Biochemist: The starting design is a nanobody against the stage 0 sporulation protein A homolog from Lachnospiraceae.

Target: MKKILLIDDNINFLKPLSNLLQKNFDVYMATGVKEAIQILESIHIDMICSDYFMGDGTGLDIIKKVNSLNICIPFIILSGLEDPELIQEVESCHAIFLNKTNPELLSKLCTIGYSE

Nanobody: QVQLVESGGGVVQPGRSLRLSCAASGSISEIFSMGWYRQAPGKQRELVASILVGAGEINYADSVKGRFTISRDNSKNTMYLQMNSLKPEDTAVYYCYARIVFEEPGELAPAEPYWGQGTQVTVSS

This is the structural model for those sequences.
């Protein structure tokens, strides 16, 4: 199974999402930017799915770090808000924006993770 | 198995209010998210309001902010959409959806979300 890294500082979102994805992915979890970077440096990850605002940084900080490590994998930013300025910023960094409440969230993540 | 039933739609004049209900029945142990989408004739289905149940996070489409309020009654597995100051552009079929994590404790729900049948809201003078 493909390895997905889920990054969110809210365990009440992170844990249920991990449960939903465990049928299709080998799921790794981080609660912030620092922990996410530690995982990326020690484990091969096929796909990243990150919240934007976290206590120790943003999803863009992780994108910048991933780029500096020459890691070329799908990067998804999840948000509960459909802010056009946030979406434009995320897409300008070549990441994919998805709404946390999208009813097709699971199928979209599977399509991204398993399409080459 | 989970079923969603919407109610509360109707025909109203501009500026009036409606309250939609979405009752979830069946085996439900943990809900990931619930929400309302709407579809006007000839248009794509669009988000109206949603709740991430575990996180408690609520989101509204910009076109309904300040007019619509989403809420839940956990004791009845029922979600509501209070729609105030209705406008003709709010005319649509309103669908509720729910994404379930567990139907029974430890039993993962199907991969697909559940959808209601839709309820018509018509705002016209």
């Amino acid at each position: 199974m493909k390895k997905i890294l889920l990054i969110d500082d809210n365990i009440n979102f992170l844990k249920p999402l991990s449960n939903l994805l465990q049928k299709n992915f080998d799921v790794y979890m981080a609660t912030g930017v620092k922990e996410a970077i530690q995982i990326l440096e020690s484990i091969h990850i096929d796909m990243i799915c990150s919240d934007y605002f976290m206590g120790d940084g943003t999803g863009l900080d992780i994108i910048k770090k991933v780029n500096s490590l020459n890691i070329c994998i799908p990067f998804i930013i999840l948000s509960g808000l459909e802010d056009p300025e946030l979406i434009q910023e995320v897409e300008s960094c070549h990441a994919i924006f998805l709404n946390k409440t999208n009813p097709e969230l699971l199928s979209k993540l599977c399509t991204i993770g398993y399409s080459e | 198995q989970v079923q969603l039933v919407e109610s509360g739609g109707g025909v109203v004049q501009p500026g009036r209010s409606l309250r939609l209900s979405c009752a979830a029945s069946g085996s439900i142990s943990e809900i990931f998210s619930m929400g309302w989408y709407r579809q006007a004739p000839g248009k794509q289905r669009e988000l109206v309001a949603s709740i991430l149940v575990g996180a408690g996070e609520i989101n509204y489409a910009d076109s309904v902010k300040g007019r619509f309020t989403i809420s839940r009654d956990n004791s009845k597995n029922t979600m509501y959409l209070q729609m105030n100051s209705l406008k003709p552009e709010d005319t649509a079929v309103y669908y509720c959806y729910a994404r379930i994590v567990f139907e029974e404790p430890g039993e993962l729900a199907p991969a697909e979300p559940y959808w209601g049948q839709g309820t018509q809201v018509t705002v016209s003078s």

How does it sit?

Structural biologist: Numbering each chain sequentially, the binder's Phe32 lies on a helical patch of target Phe13, Pro16, Leu17 and Leu20. CDR2 meets the target's loops at Gly80, Leu81, Lys100 and Thr101. CDR3 reaches target Asn19, Leu20 and Lys23, and joins the framework around target Pro103. All structures and outcomes here come from computer predictions of the interface, not measurements.

Biochemist: The binder's Leu52, in CDR2, rests against target Phe13, Lys100 and Thr101. Should L52K be considered a downgrade?

Structural biologist: Yes, a large predicted downgrade, with no reliable placement of the binder. Lysine probably sacrifices hydrophobic packing while bringing a like charge beside target Lys100.

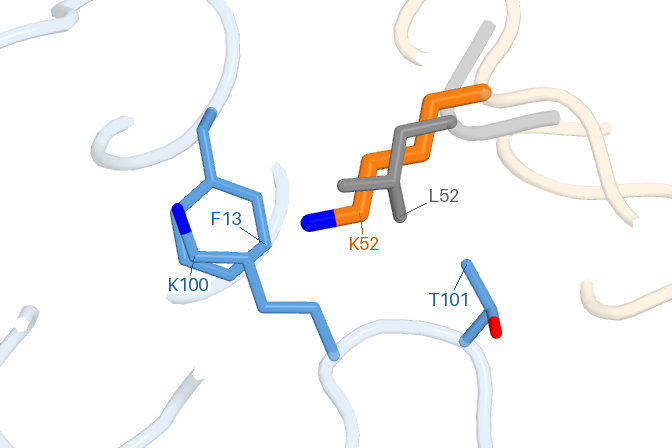
L52K laid onto the earlier pose, with the old side chain gray, the new one orange, and target Phe13, Lys100 and Thr101 blue. Here and below, any dashes link polar atoms that lie close in one sampled model; the description keeps to bonds found in a majority of the models.

Biochemist: Ala55 in CDR2 only grazes target Asn10, Asn12 and Phe13. How does binding shift, if at all, with A55P?

Structural biologist: Predicted binding hardly shifts. Proline settles against target Asn12 and Phe13, but that brings no clear benefit, so alanine stays.

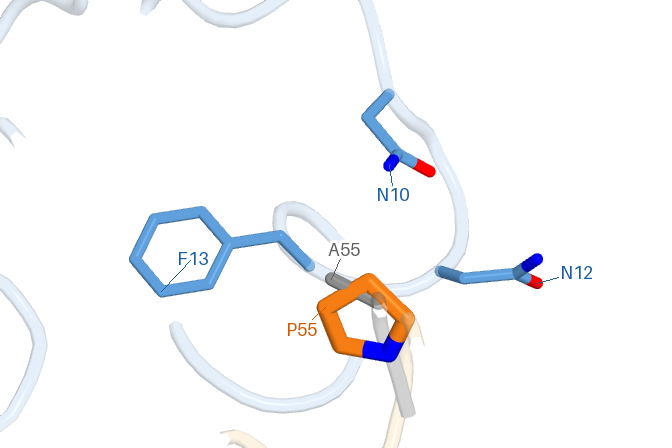
A55P beside target Asn10, Asn12 and Phe13.

Biochemist: Phe102 in CDR3 contacts target Asn19. Is F102I worth it?

Structural biologist: Probably not; binding is predicted to fall. Isoleucine merely brushes target Lys23. Binder Pro110 gains target Leu106, but binder Leu108 loses target Asn19 and Lys23, suggesting that the aromatic ring helps arrange the loop.

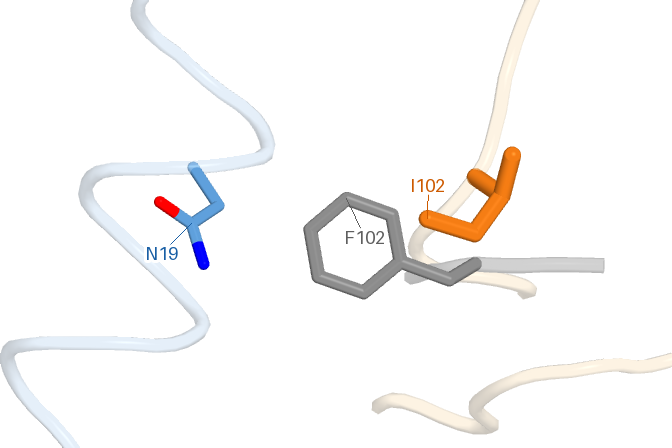
F102I beside target Asn19.

Biochemist: Ser33 in CDR1 just reaches target Thr101. Does S33D bring stronger binding?

Structural biologist: No, modelled binding weakens sharply, and no dependable pose emerges. This spot may be too enclosed for a carboxylate, which is costly to strip of water.

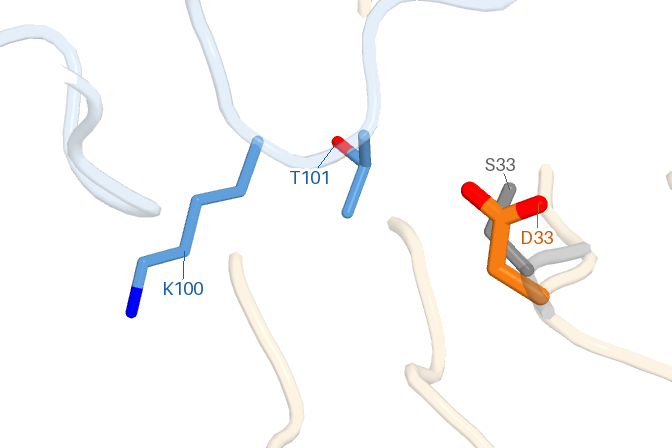
S33D near target Lys100 and Thr101.

Biochemist: Back to binder Leu52, against target Phe13, Lys100 and Thr101. Is L52N tolerated without loss of affinity?

Structural biologist: No, predicted affinity drops steeply, and the docking is uncertain. Since neutral asparagine fails as lysine does, the likely common cause is losing leucine's hydrophobic fit.

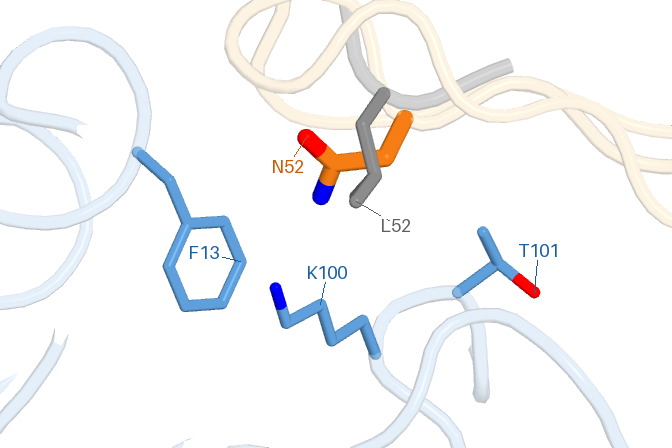
L52N beside target Phe13, Lys100 and Thr101.

Biochemist: Pro113 in CDR3 leans on target Pro103. Is P113I expected to keep, gain or lose binding?

Structural biologist: It is expected to lose a great deal, leaving no convincing arrangement of the complex. Proline may both fit the target's ring and brace the end of CDR3.

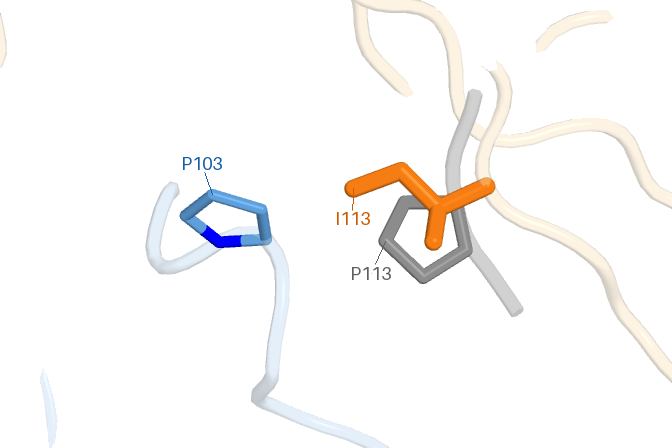
P113I beside target Pro103.

Biochemist: Ala109 in CDR3 skims target Lys23. Would A109P be a downgrade?

Structural biologist: No, a predicted upgrade, making it the best design so far. Proline meets target Leu20, binder Val101 reaches target Asn19, and binder Ala55 forms a backbone hydrogen bond with target Asn12. Added packing and a stiffer loop plausibly outweigh binder Leu108 leaving target Asn19 and binder Glu112 approaching the like-charged target Glu104.

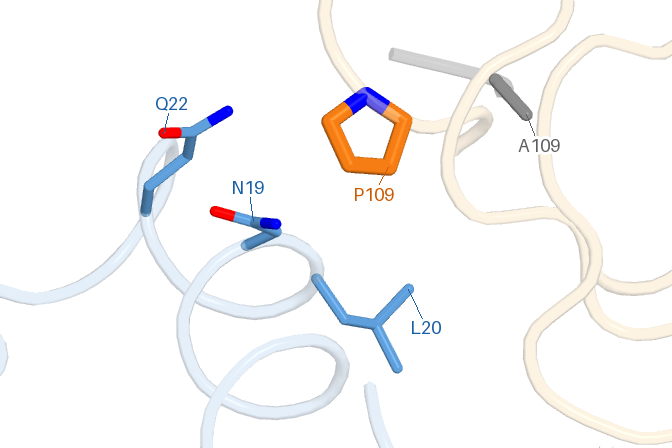
A109P near target Asn19, Leu20 and Gln22.

Biochemist: Next door, binder Pro110 makes faint contact with target Leu106. Which way does P110S move binding?

Structural biologist: Far downward in the prediction, so this round is discarded. Serine only grazes target Leu20 and Lys23. Binder Glu57 gains a salt bridge to target Lys100, but hydrogen bonds from binder Ser50 to target Thr101 and binder Ala55 to target Asn12 disappear. In this design, loosening the loop may unsettle distant contacts.

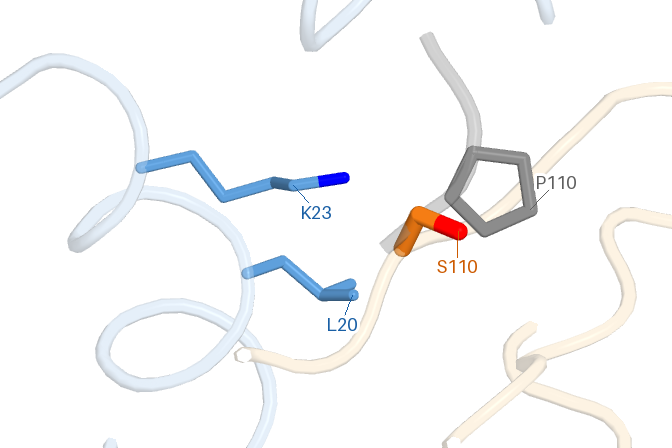
P110S beside target Leu20 and Lys23.

Biochemist: Arg99 in CDR3 lies against target Leu20 and Leu106. Is R99L worth making?

Structural biologist: Probably, yes. A gain in binding is predicted, and the change carries forward. Leucine keeps target Leu20, binder Val101 joins it there, and the backbone of binder Phe102 hydrogen-bonds to target Lys23, although binder Ser50 loses its bond to target Thr101. A compact, uncharged side chain seems to suit this greasy patch.

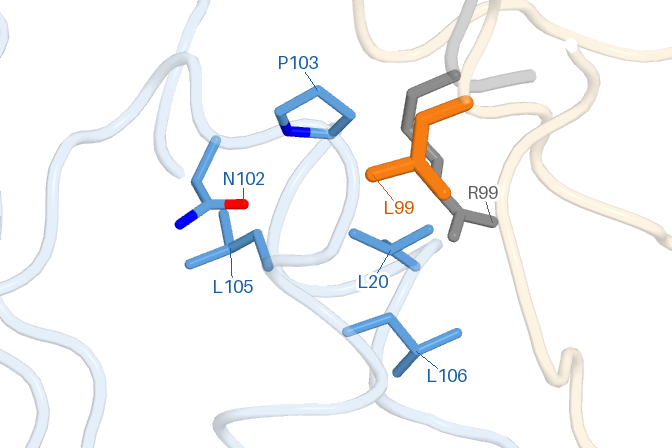
R99L among target Leu20, Asn102, Pro103, Leu105 and Leu106.

Biochemist: Binder Pro110 still scarcely reaches target Leu106. Does P110S bring stronger binding than the best design so far?

Structural biologist: Yes, stronger binding is predicted, and serine is kept. The binder repositions, with Ser110 against target Lys23, its Ser33 against target Thr101 and its Asn59 against target Gly80. Only R99L separates this round from the earlier attempt, so removing arginine may let a more flexible loop find a better fit.

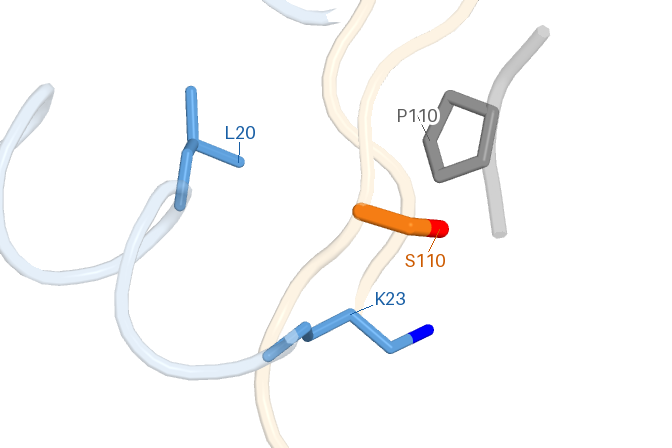
P110S near target Leu20 and Lys23, with the old binder laid onto the new pose.

Biochemist: Binder Ser33 now rests on target Thr101. Is S33R tolerated?

Structural biologist: No, much of the computed affinity is lost, and the binder finds no trustworthy position. With both charges failing here, limited room is a likely explanation.

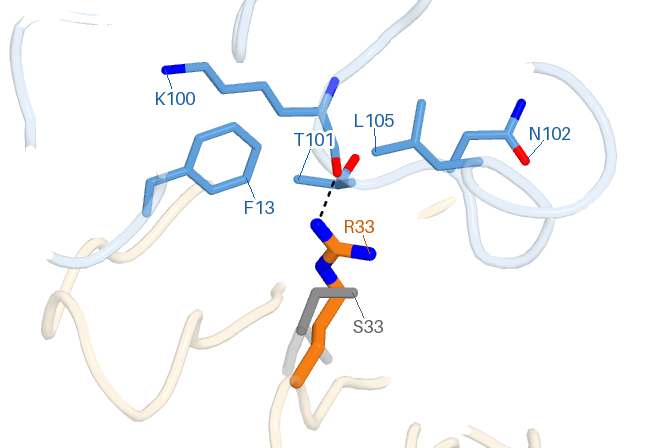
S33R among target Phe13, Lys100, Thr101, Asn102 and Leu105.

Biochemist: Binder Ser33, Ser110 and Ala111 touch target Thr101, Lys23 and Leu20, respectively. Should S33E/S110N/A111S keep, gain or lose binding?

Structural biologist: It is predicted to lose heavily, with the pose unresolved. Glutamate is suspect given the earlier changes at binder position 33, but this round cannot separate the three.

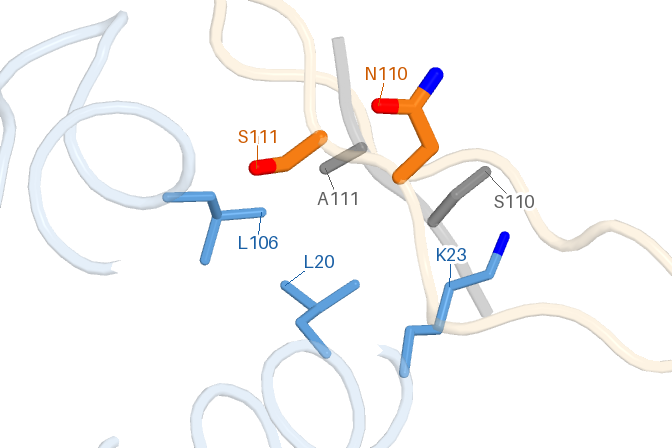
A111S and S110N laid onto the earlier pose, near target Leu20, Lys23 and Leu106.

Biochemist: Ile31 in CDR1 has no steady partner, Ala55 in CDR2 touches target Phe13, and Tyr97 in CDR3 hydrogen-bonds to target Thr101 and lies against it and Pro103. Is I31V/A55P/Y97G a downgrade?

Structural biologist: No, a predicted upgrade, and all three are kept. Valine likewise lacks a steady partner, proline covers target Asn10, Asn12 and Phe13, and glycine hardly reaches target Pro103. Binder Ser33 gains a hydrogen bond to the backbone of target Thr101, and binder Trp115 gains one to target Glu104. Removing tyrosine's bulk might let its neighbours settle, but no single change earns the credit, and A55P alone is neutral in the starting design.

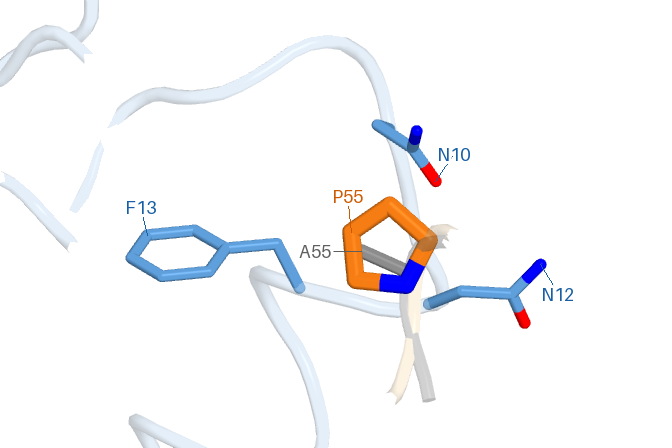
A55P with target Asn10, Asn12 and Phe13.

Biochemist: Binder Phe32 covers target Phe13, Pro16, Leu17 and Leu20, while binder Ser33 bonds to target Thr101 and binder Ser110 meets target Lys23. How does binding shift with F32P/S33N/S110Y?

Structural biologist: Steeply downward, by prediction. The binder moves: proline has no stable contact, asparagine only brushes target Phe13, Lys100 and Thr101, and tyrosine retains target Lys23. Losing the aromatic anchor and serine's hydrogen bond could explain it, though their effects are entangled.

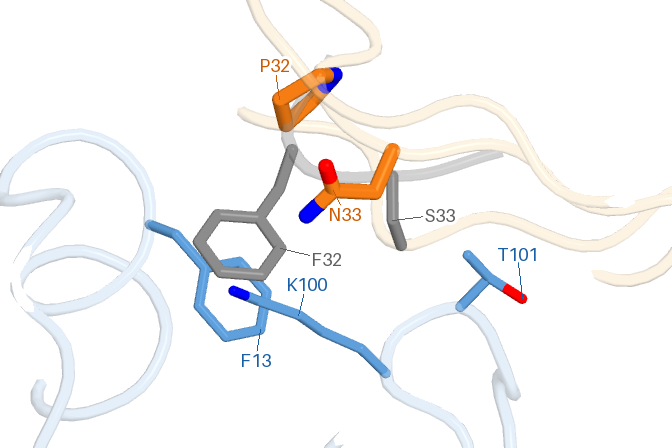
F32P and S33N near target Phe13, Lys100 and Thr101, with the old binder laid onto the new pose.

Biochemist: Binder Phe32 remains on that helical patch. In CDR2, Ser50 contacts target Thr101 and Gly54 skims target Asn12. Is F32M/S50T/G54L worth it?

Structural biologist: Probably not; weaker binding is expected. Methionine keeps target Phe13, Leu17 and Leu20 but misses Pro16, threonine stays on target Thr101, and leucine lightly touches target Asn12, Phe13 and Pro16. Binder Pro55 loses target Asn12 and Phe13. Leucine may displace it, or methionine may cover the helix less well; neither change is isolated.

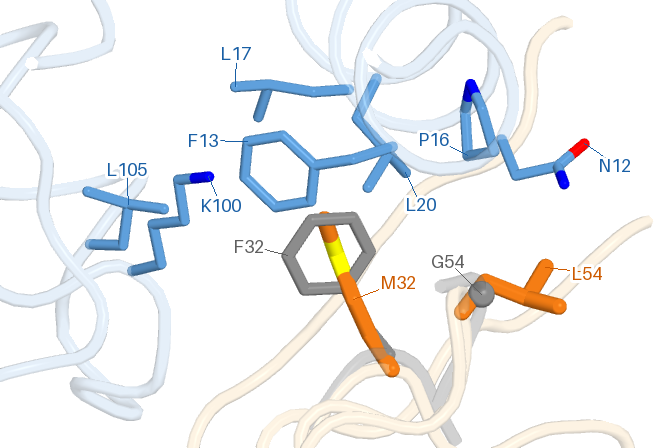
F32M and G54L among target Asn12, Phe13, Pro16, Leu17, Leu20, Lys100 and Leu105.

Biochemist: Which design is best overall?

Structural biologist: The one carrying I31V/A55P/Y97G/R99L/A109P/P110S. It is predicted to bind far better than the start, with a confidently modelled interface.

Final design: QVQLVESGGGVVQPGRSLRLSCAASGSISEVFSMGWYRQAPGKQRELVASILVGPGEINYADSVKGRFTISRDNSKNTMYLQMNSLKPEDTAVYYCGALIVFEEPGELPSAEPYWGQGTQVTVSS

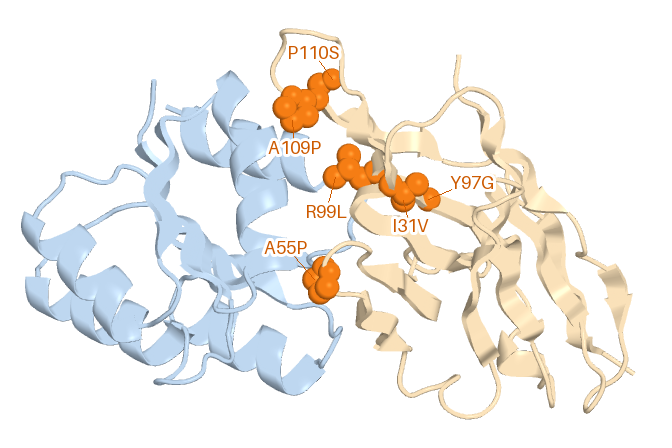
The final complex, with the target pale blue, the binder pale orange and side chains that differ from the start as orange spheres.

Biochemist: What does this target want from a binder?

Structural biologist: The predictions favor hydrophobic cover from target Phe13 to Leu20, supplied by the binder's aromatic Phe32 and its nonpolar Leu52, Pro55, Val101, Pro109 and Ala111. At target Thr101 they favor small, neutral binder Ser33, which hydrogen-bonds to the backbone, as binder Asn59 does at target Gly80. Around target Pro103 they favor rings and nonpolar surfaces: binder Tyr37, Leu99, Pro113 and Trp115.

In the binder, they argue against polar replacements at 52, larger or charged residues at 33, and isoleucine at 102 or 113. Gly97 is supported only with its accompanying changes, and Ser110 is favored only once Leu99 is in place.